User: The target is a CRM domain-containing protein from Myxococcota.

Target sequence: MPLTGKQRRFLRARGHGLSAIVQMGKEGMSEAFVHAVSSALDDHELIKIRLGQNSLHETKSDRRSTAEELARQTESEVAQVLGNTLLLYRRHPEEPRIELP

Starting nanobody, numbered sequentially along the chain: QVQLVESGGGLVQAGDSLRLSCAASGRIAIIKEMGWFRQAPGKERERVASIKWFEDSTDYADSVKGRFTISRDNAKRTLYLQMNTLKPEDTAVYYCAAERYKKWAYWGQGTQVTVSS

Model: All structures and binding effects here are predicted by computation rather than measured in a laboratory.

User: What does R27T/W53F do? In the binder's CDR1, R27 forms a salt bridge with target E75 and a hydrogen bond to the target's R72 backbone. W53, in CDR2, has no steady contact.

Model: Predicted affinity is higher, and this design becomes the parent. T27 lies against target Q73 and E75, hydrogen-bonding to the latter, while F53 makes no lasting contact. Elsewhere, binder A29 loses its backbone hydrogen bond to target H35, and binder R77 its salt bridge to target E31. Compact threonine may fit better than arginine, but the gain could come from either mutation.

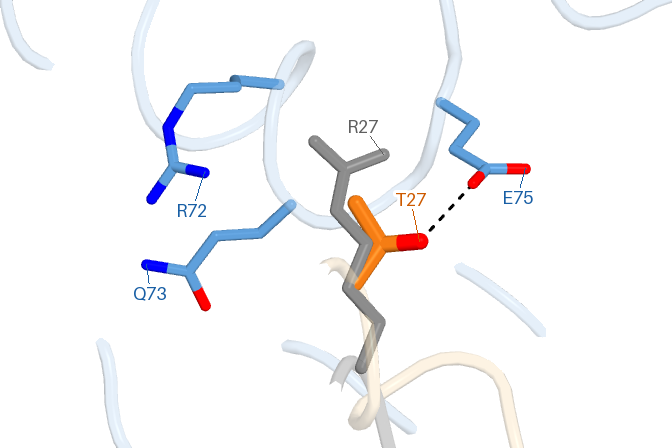
R27T near target R72, Q73 and E75, with the old side chain gray, the new one orange and target residues blue. Here and below, any dashes link polar atoms that lie close in one sampled model; some don't hold up in repeat predictions, and the text doesn't count them.

User: What about F54M/Y101K? F54, in CDR2, rests on target E31 and H35, and Y101, in CDR3, on target H92 and P93.

Model: It comes out far behind in the prediction, with no reliable binding pose. Flexible chains probably replace the flat packing surfaces of these rings poorly.

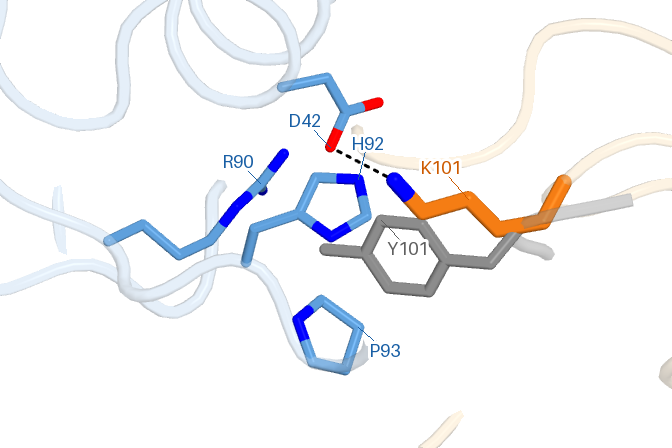
Y101K with target D42, R90, H92 and P93.

User: I30H/K32S changes CDR1, where I30 packs against target T74 and E75, and K32 touches target H35 and pairs with D42. How does it fare?

Model: The predicted effect is strongly negative, and the binder's placement becomes uncertain. Serine cannot keep the salt bridge, and histidine may be too polar to stand in for isoleucine.

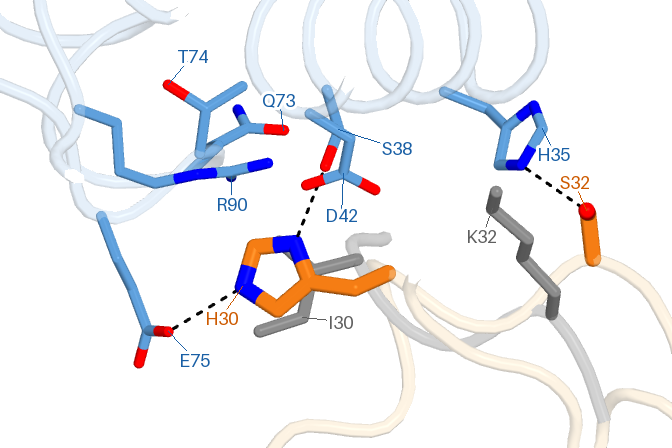
I30H/K32S with target H35, S38, D42, T74 and E75.

User: And K32E/Y101S, at the lysine paired with target D42 and the tyrosine on target H92 and P93?

Model: This is computed to be highly unfavorable, with no dependable pose. Glutamate would be expected to repel D42, while serine offers little of the ring's surface.

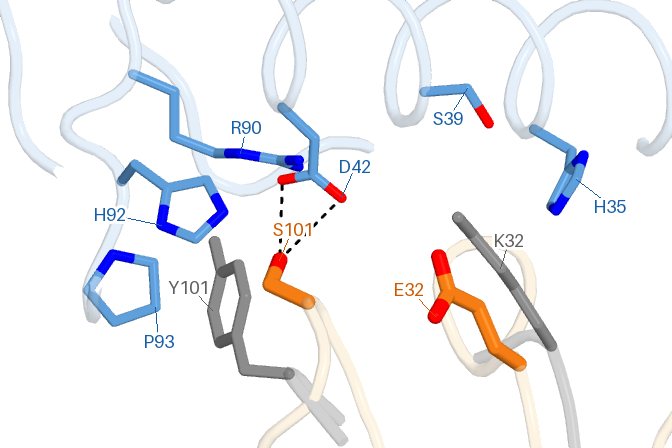
K32E/Y101S with target H35, D42, H92 and P93.

User: What happens with A29S/K103T? A29, in CDR1, sits against target V34, and K103, in CDR3, forms a salt bridge with target E94.

Model: Predicted affinity is lower, and the pose is unresolved. Placing a hydroxyl beside nonpolar valine may be costly, as may removing the charge that complements E94.

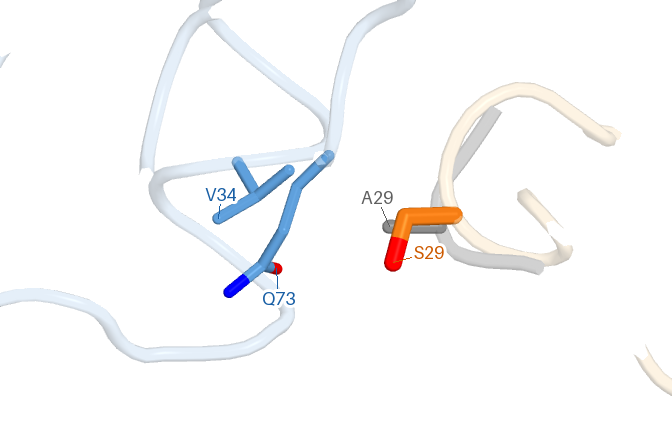
A29S with target V34 and Q73.

User: I30M/K103N alters the isoleucine on target T74 and E75 and the lysine paired with target E94. What is the result?

Model: It is predicted to be severely damaging, leaving no trustworthy arrangement. Methionine stays hydrophobic but lacks isoleucine's branched shape, and asparagine is uncharged. Either could account for the drop.

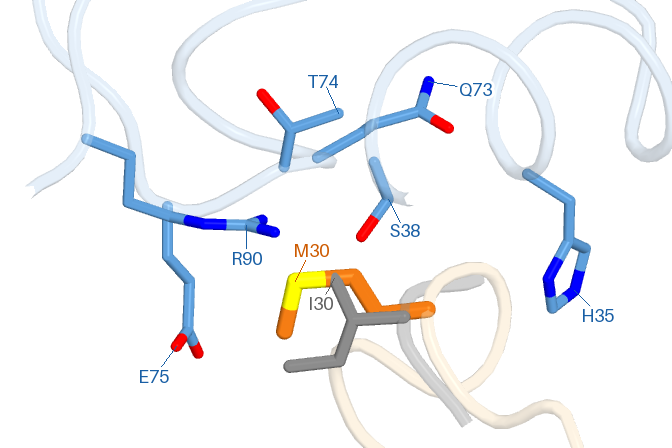
I30M with target S38, T74, E75 and R90.

User: How about A29V/Y101F, where the alanine meets target V34 and the tyrosine meets target H92 and P93?

Model: The design falls well behind the parent in the prediction and has no clear pose. Valine may crowd a space suited to alanine, or the tyrosine hydroxyl may matter even when the ring is kept.

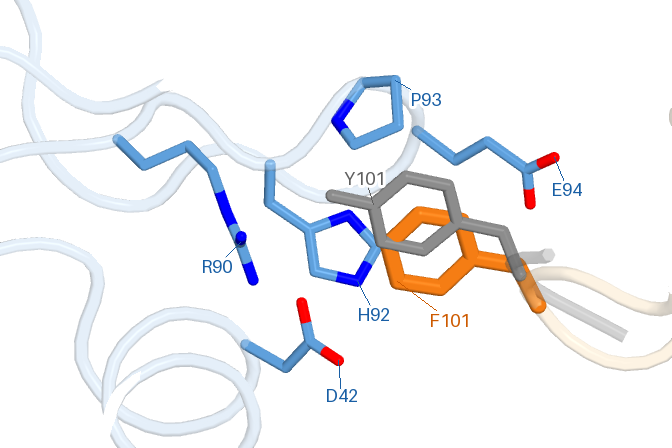
Y101F with target D42, R90, H92 and P93.

User: What does T27N/Y106F give? T27 touches target Q73 and hydrogen-bonds to E75, which Y106 in the binder's CDR3 only grazes.

Model: Predicted affinity is much lower, and the docking is uncertain. Asparagine can form hydrogen bonds too, but perhaps not with threonine's geometry. An effect from Y106F cannot be excluded.

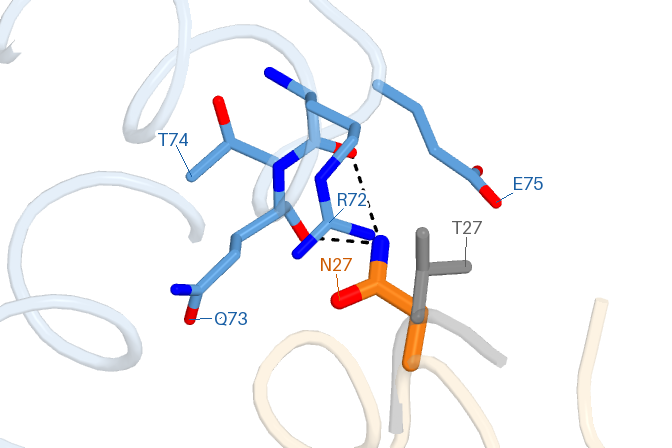
T27N with target R72, Q73, T74 and E75.

User: And I30Q/Y101M, which replaces the residues lying on target T74 and E75 and on target H92 and P93?

Model: The pair is computed to be very unfavorable, and no convincing complex emerges. Glutamine makes a nonpolar contact residue polar and methionine removes a ring, so both patches may pack less well.

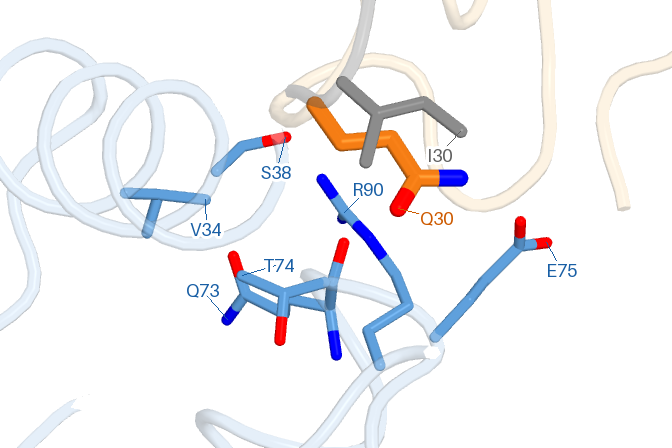
I30Q with target S38, T74, E75 and R90.

User: T27R/Y101F restores the starting arginine in place of the threonine bonded to target E75, and changes the tyrosine on target H92 and P93. Where does it land?

Model: Far behind in the prediction, without a settled pose. The starting design docks with R27, so arginine there can fit the site. Y101F features in another large loss, which makes the missing hydroxyl a suspect, although it is never tested alone.

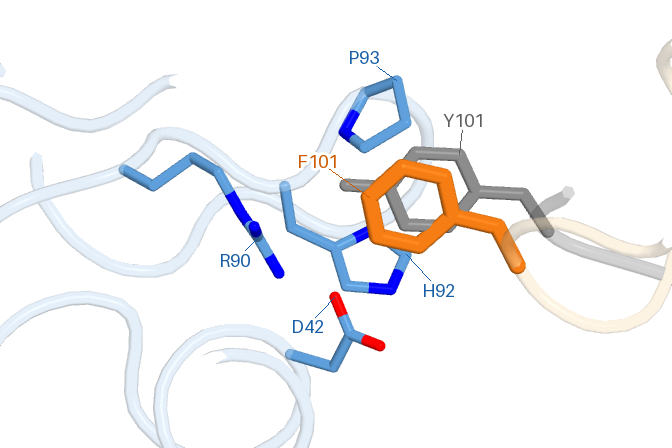
Y101F with target D42, R90, H92 and P93.

User: What about R100E/Y101P in CDR3? R100 forms a salt bridge with target D42 but lies near the like-charged target R90. Y101 rests on target H92 and P93.

Model: The predicted effect is heavily negative, and the binding mode is undefined. Glutamate might suit R90, but it would face acidic D42. Proline also removes the aromatic ring and may distort the loop.

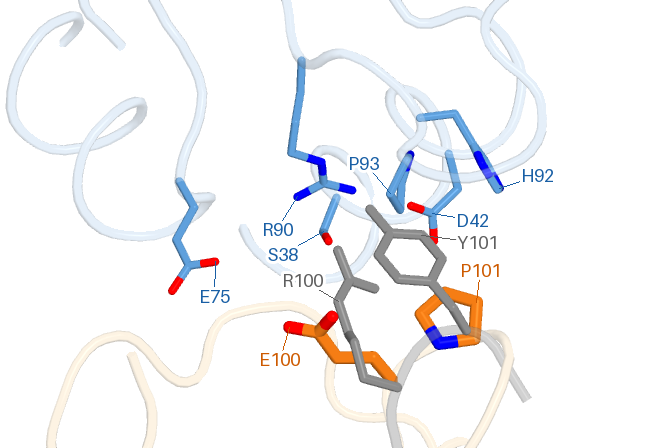
R100E/Y101P laid onto the parent's pose, with target D42, E75, R90, H92 and P93.

User: How does F54W/R100P do, given that F54 lies on target E31 and H35 and R100 pairs with target D42?

Model: It is predicted to be very damaging, and the binder cannot be placed with confidence. Tryptophan may be too bulky here, while proline gives up the charge and constrains the CDR3 backbone.

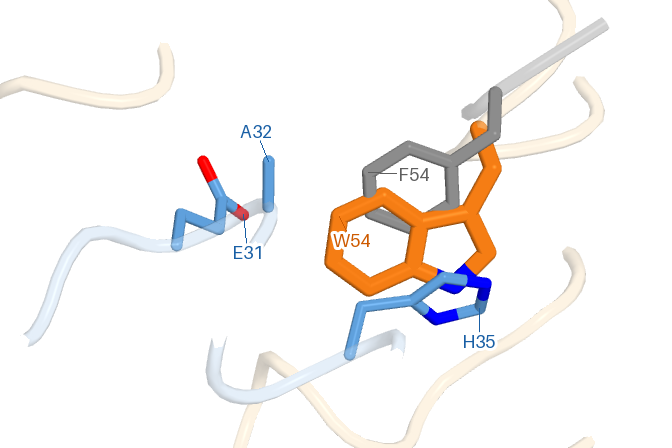
F54W laid onto the parent's pose, with target E31, A32 and H35.

User: What of F54P/Y101R, at the rings touching target E31 and H35 and target H92 and P93?

Model: Predicted affinity is far lower, with no credible pose. Both aromatic surfaces disappear, and the new arginine could be repelled by nearby target R90.

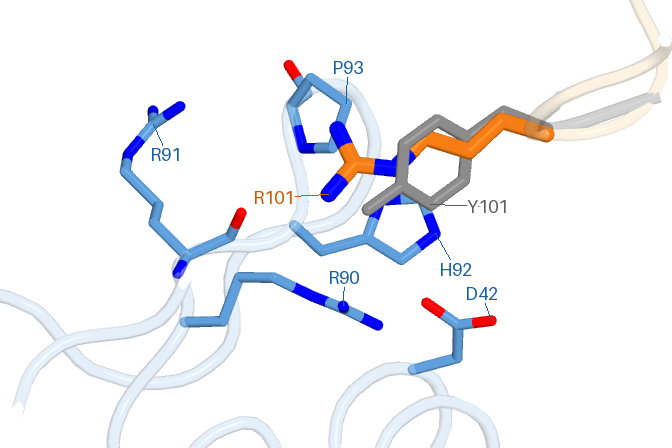
Y101R laid onto the parent's pose, with target D42, R90, H92 and P93.

User: And F54G/Y101R, with glycine replacing the ring on target E31 and H35, and arginine again replacing the one on target H92 and P93?

Model: This too is computed to be strongly unfavorable, and its pose is in doubt. Glycine has no side chain to lay against H35. Because both designs carry Y101R, they say little about position 54 by itself.

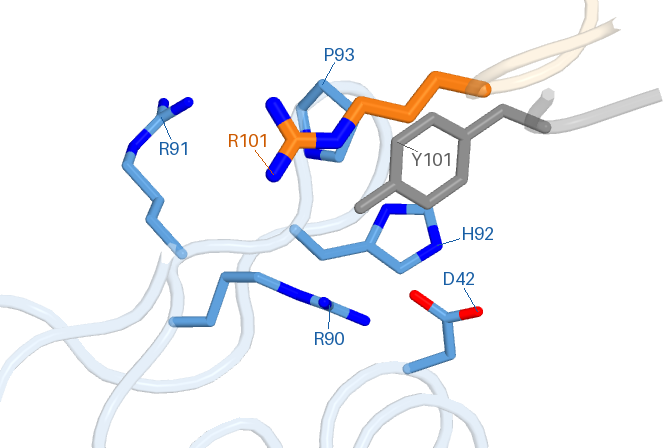
Y101R with target D42, R90, H92 and P93.

User: T27V/Y101N changes the threonine bonded to target E75 and the tyrosine against target H92 and P93. What follows?

Model: It comes out a long way behind in the prediction, lacking a reliable pose. Valine has threonine's shape but cannot donate its side-chain hydrogen bond, and asparagine probably covers less of the target than tyrosine.

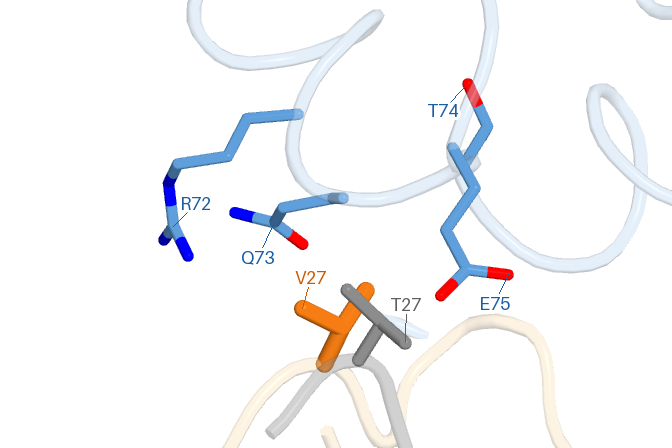
T27V with target R72, Q73, T74 and E75.

User: What does I31V/K52G do? Neither I31 in CDR1 nor K52 in CDR2 steadily touches the target.

Model: It is predicted to be advantageous and becomes the new parent. V31 just brushes target H35, and G52 makes no steady contact. Around them, binder A29 regains its backbone hydrogen bond to H35, binder F53 now packs against H35, and binder F54 gains contact with target A32. The smaller side chains may let the loops settle onto this helix, though their separate contributions are unknown.

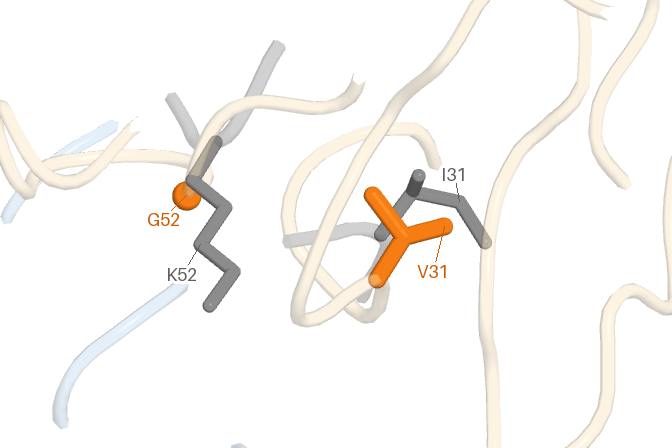
I31V/K52G, with no target residue close enough to be drawn.

User: How about Y101V/K103R? Y101 still lies on target H92 and P93, and K103 pairs with target E94.

Model: The predicted effect is negative, so the parent stays. R103 keeps the salt bridge, while V101 touches target D42 and P93 but not H92. Losing the ring's contact with H92 is a plausible cause, though arginine could also contribute.

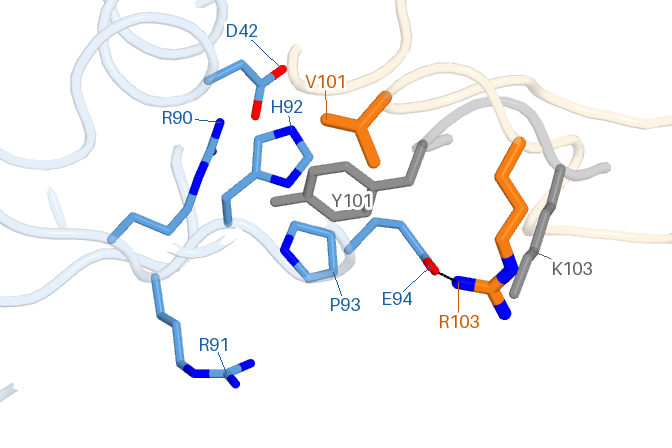
Y101V/K103R with target D42, H92, P93 and E94.

User: And I28V/M34F in CDR1? I28 only skims target E31, and binder M34 has no steady target contact.

Model: Predicted affinity is much higher, and both mutations are kept. V28 still scarcely meets E31 and F34 makes no lasting contact, so the contacts do not explain the gain. Position 34 usually points into a nanobody's core, where phenylalanine might steady CDR1, but that is conjecture.

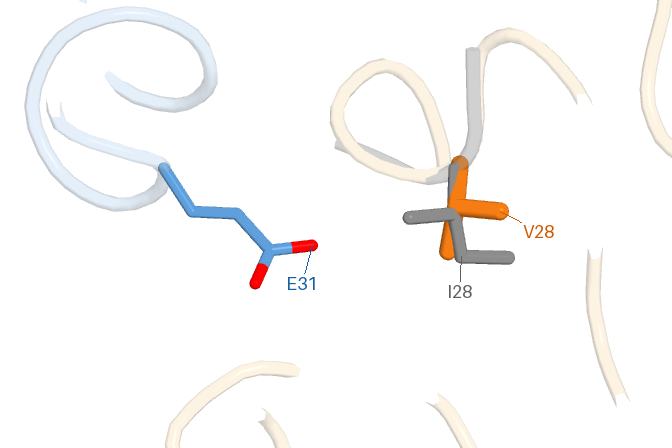
I28V with target E31.

User: Which design is best overall, and what does this target want from a binder?

Model: The best carries R27T/I28V/I31V/M34F/K52G/W53F. It comes out far ahead of the start in the prediction, with a confidently modelled interface.

Final sequence: QVQLVESGGGLVQAGDSLRLSCAASGTVAIVKEFGWFRQAPGKERERVASIGFFEDSTDYADSVKGRFTISRDNAKRTLYLQMNTLKPEDTAVYYCAAERYKKWAYWGQGTQVTVSS

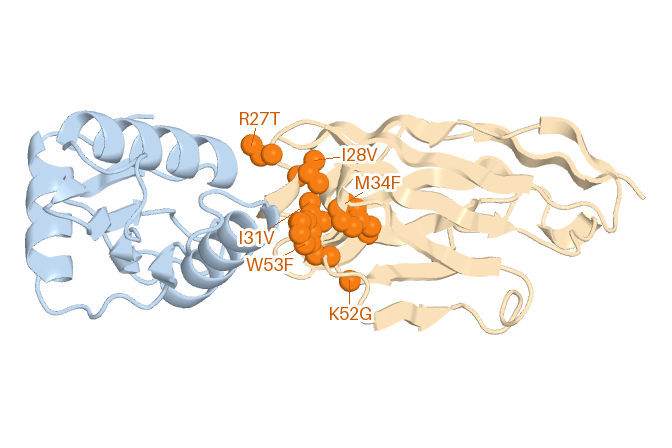
The whole final complex, with the target pale blue, the binder pale orange and side chains that differ from the start as orange spheres.

The predictions favor close packing around target H35. The backbones of binder A29 and V31 hydrogen-bond to it, and the rings of binder F53 and F54 lie against it. Alongside, small A29 fits target V34, branched I30 covers target T74 and E75, and T27 offers a hydroxyl to E75.

They also favor positive charges opposite the target's acidic residues. In the final model, binder K32 pairs with target D42, R100 with target E75 and K103 with target E94, while the binder's framework R72 and R77 meet target E31. Tyrosine suits binder position 101, where it packs on target H92 and P93 and hydrogen-bonds to D42.

The changes to avoid, judging by the predictions, are removing or reversing the charges at 32, 100 and 103, replacing F54 or Y101, and altering T27, A29 or I30. Since all mutations come in pairs, no single one is shown to be responsible. The predicted gains come mostly from modest reshaping of residues with little direct contact, while the main packing and charged residues stay in place.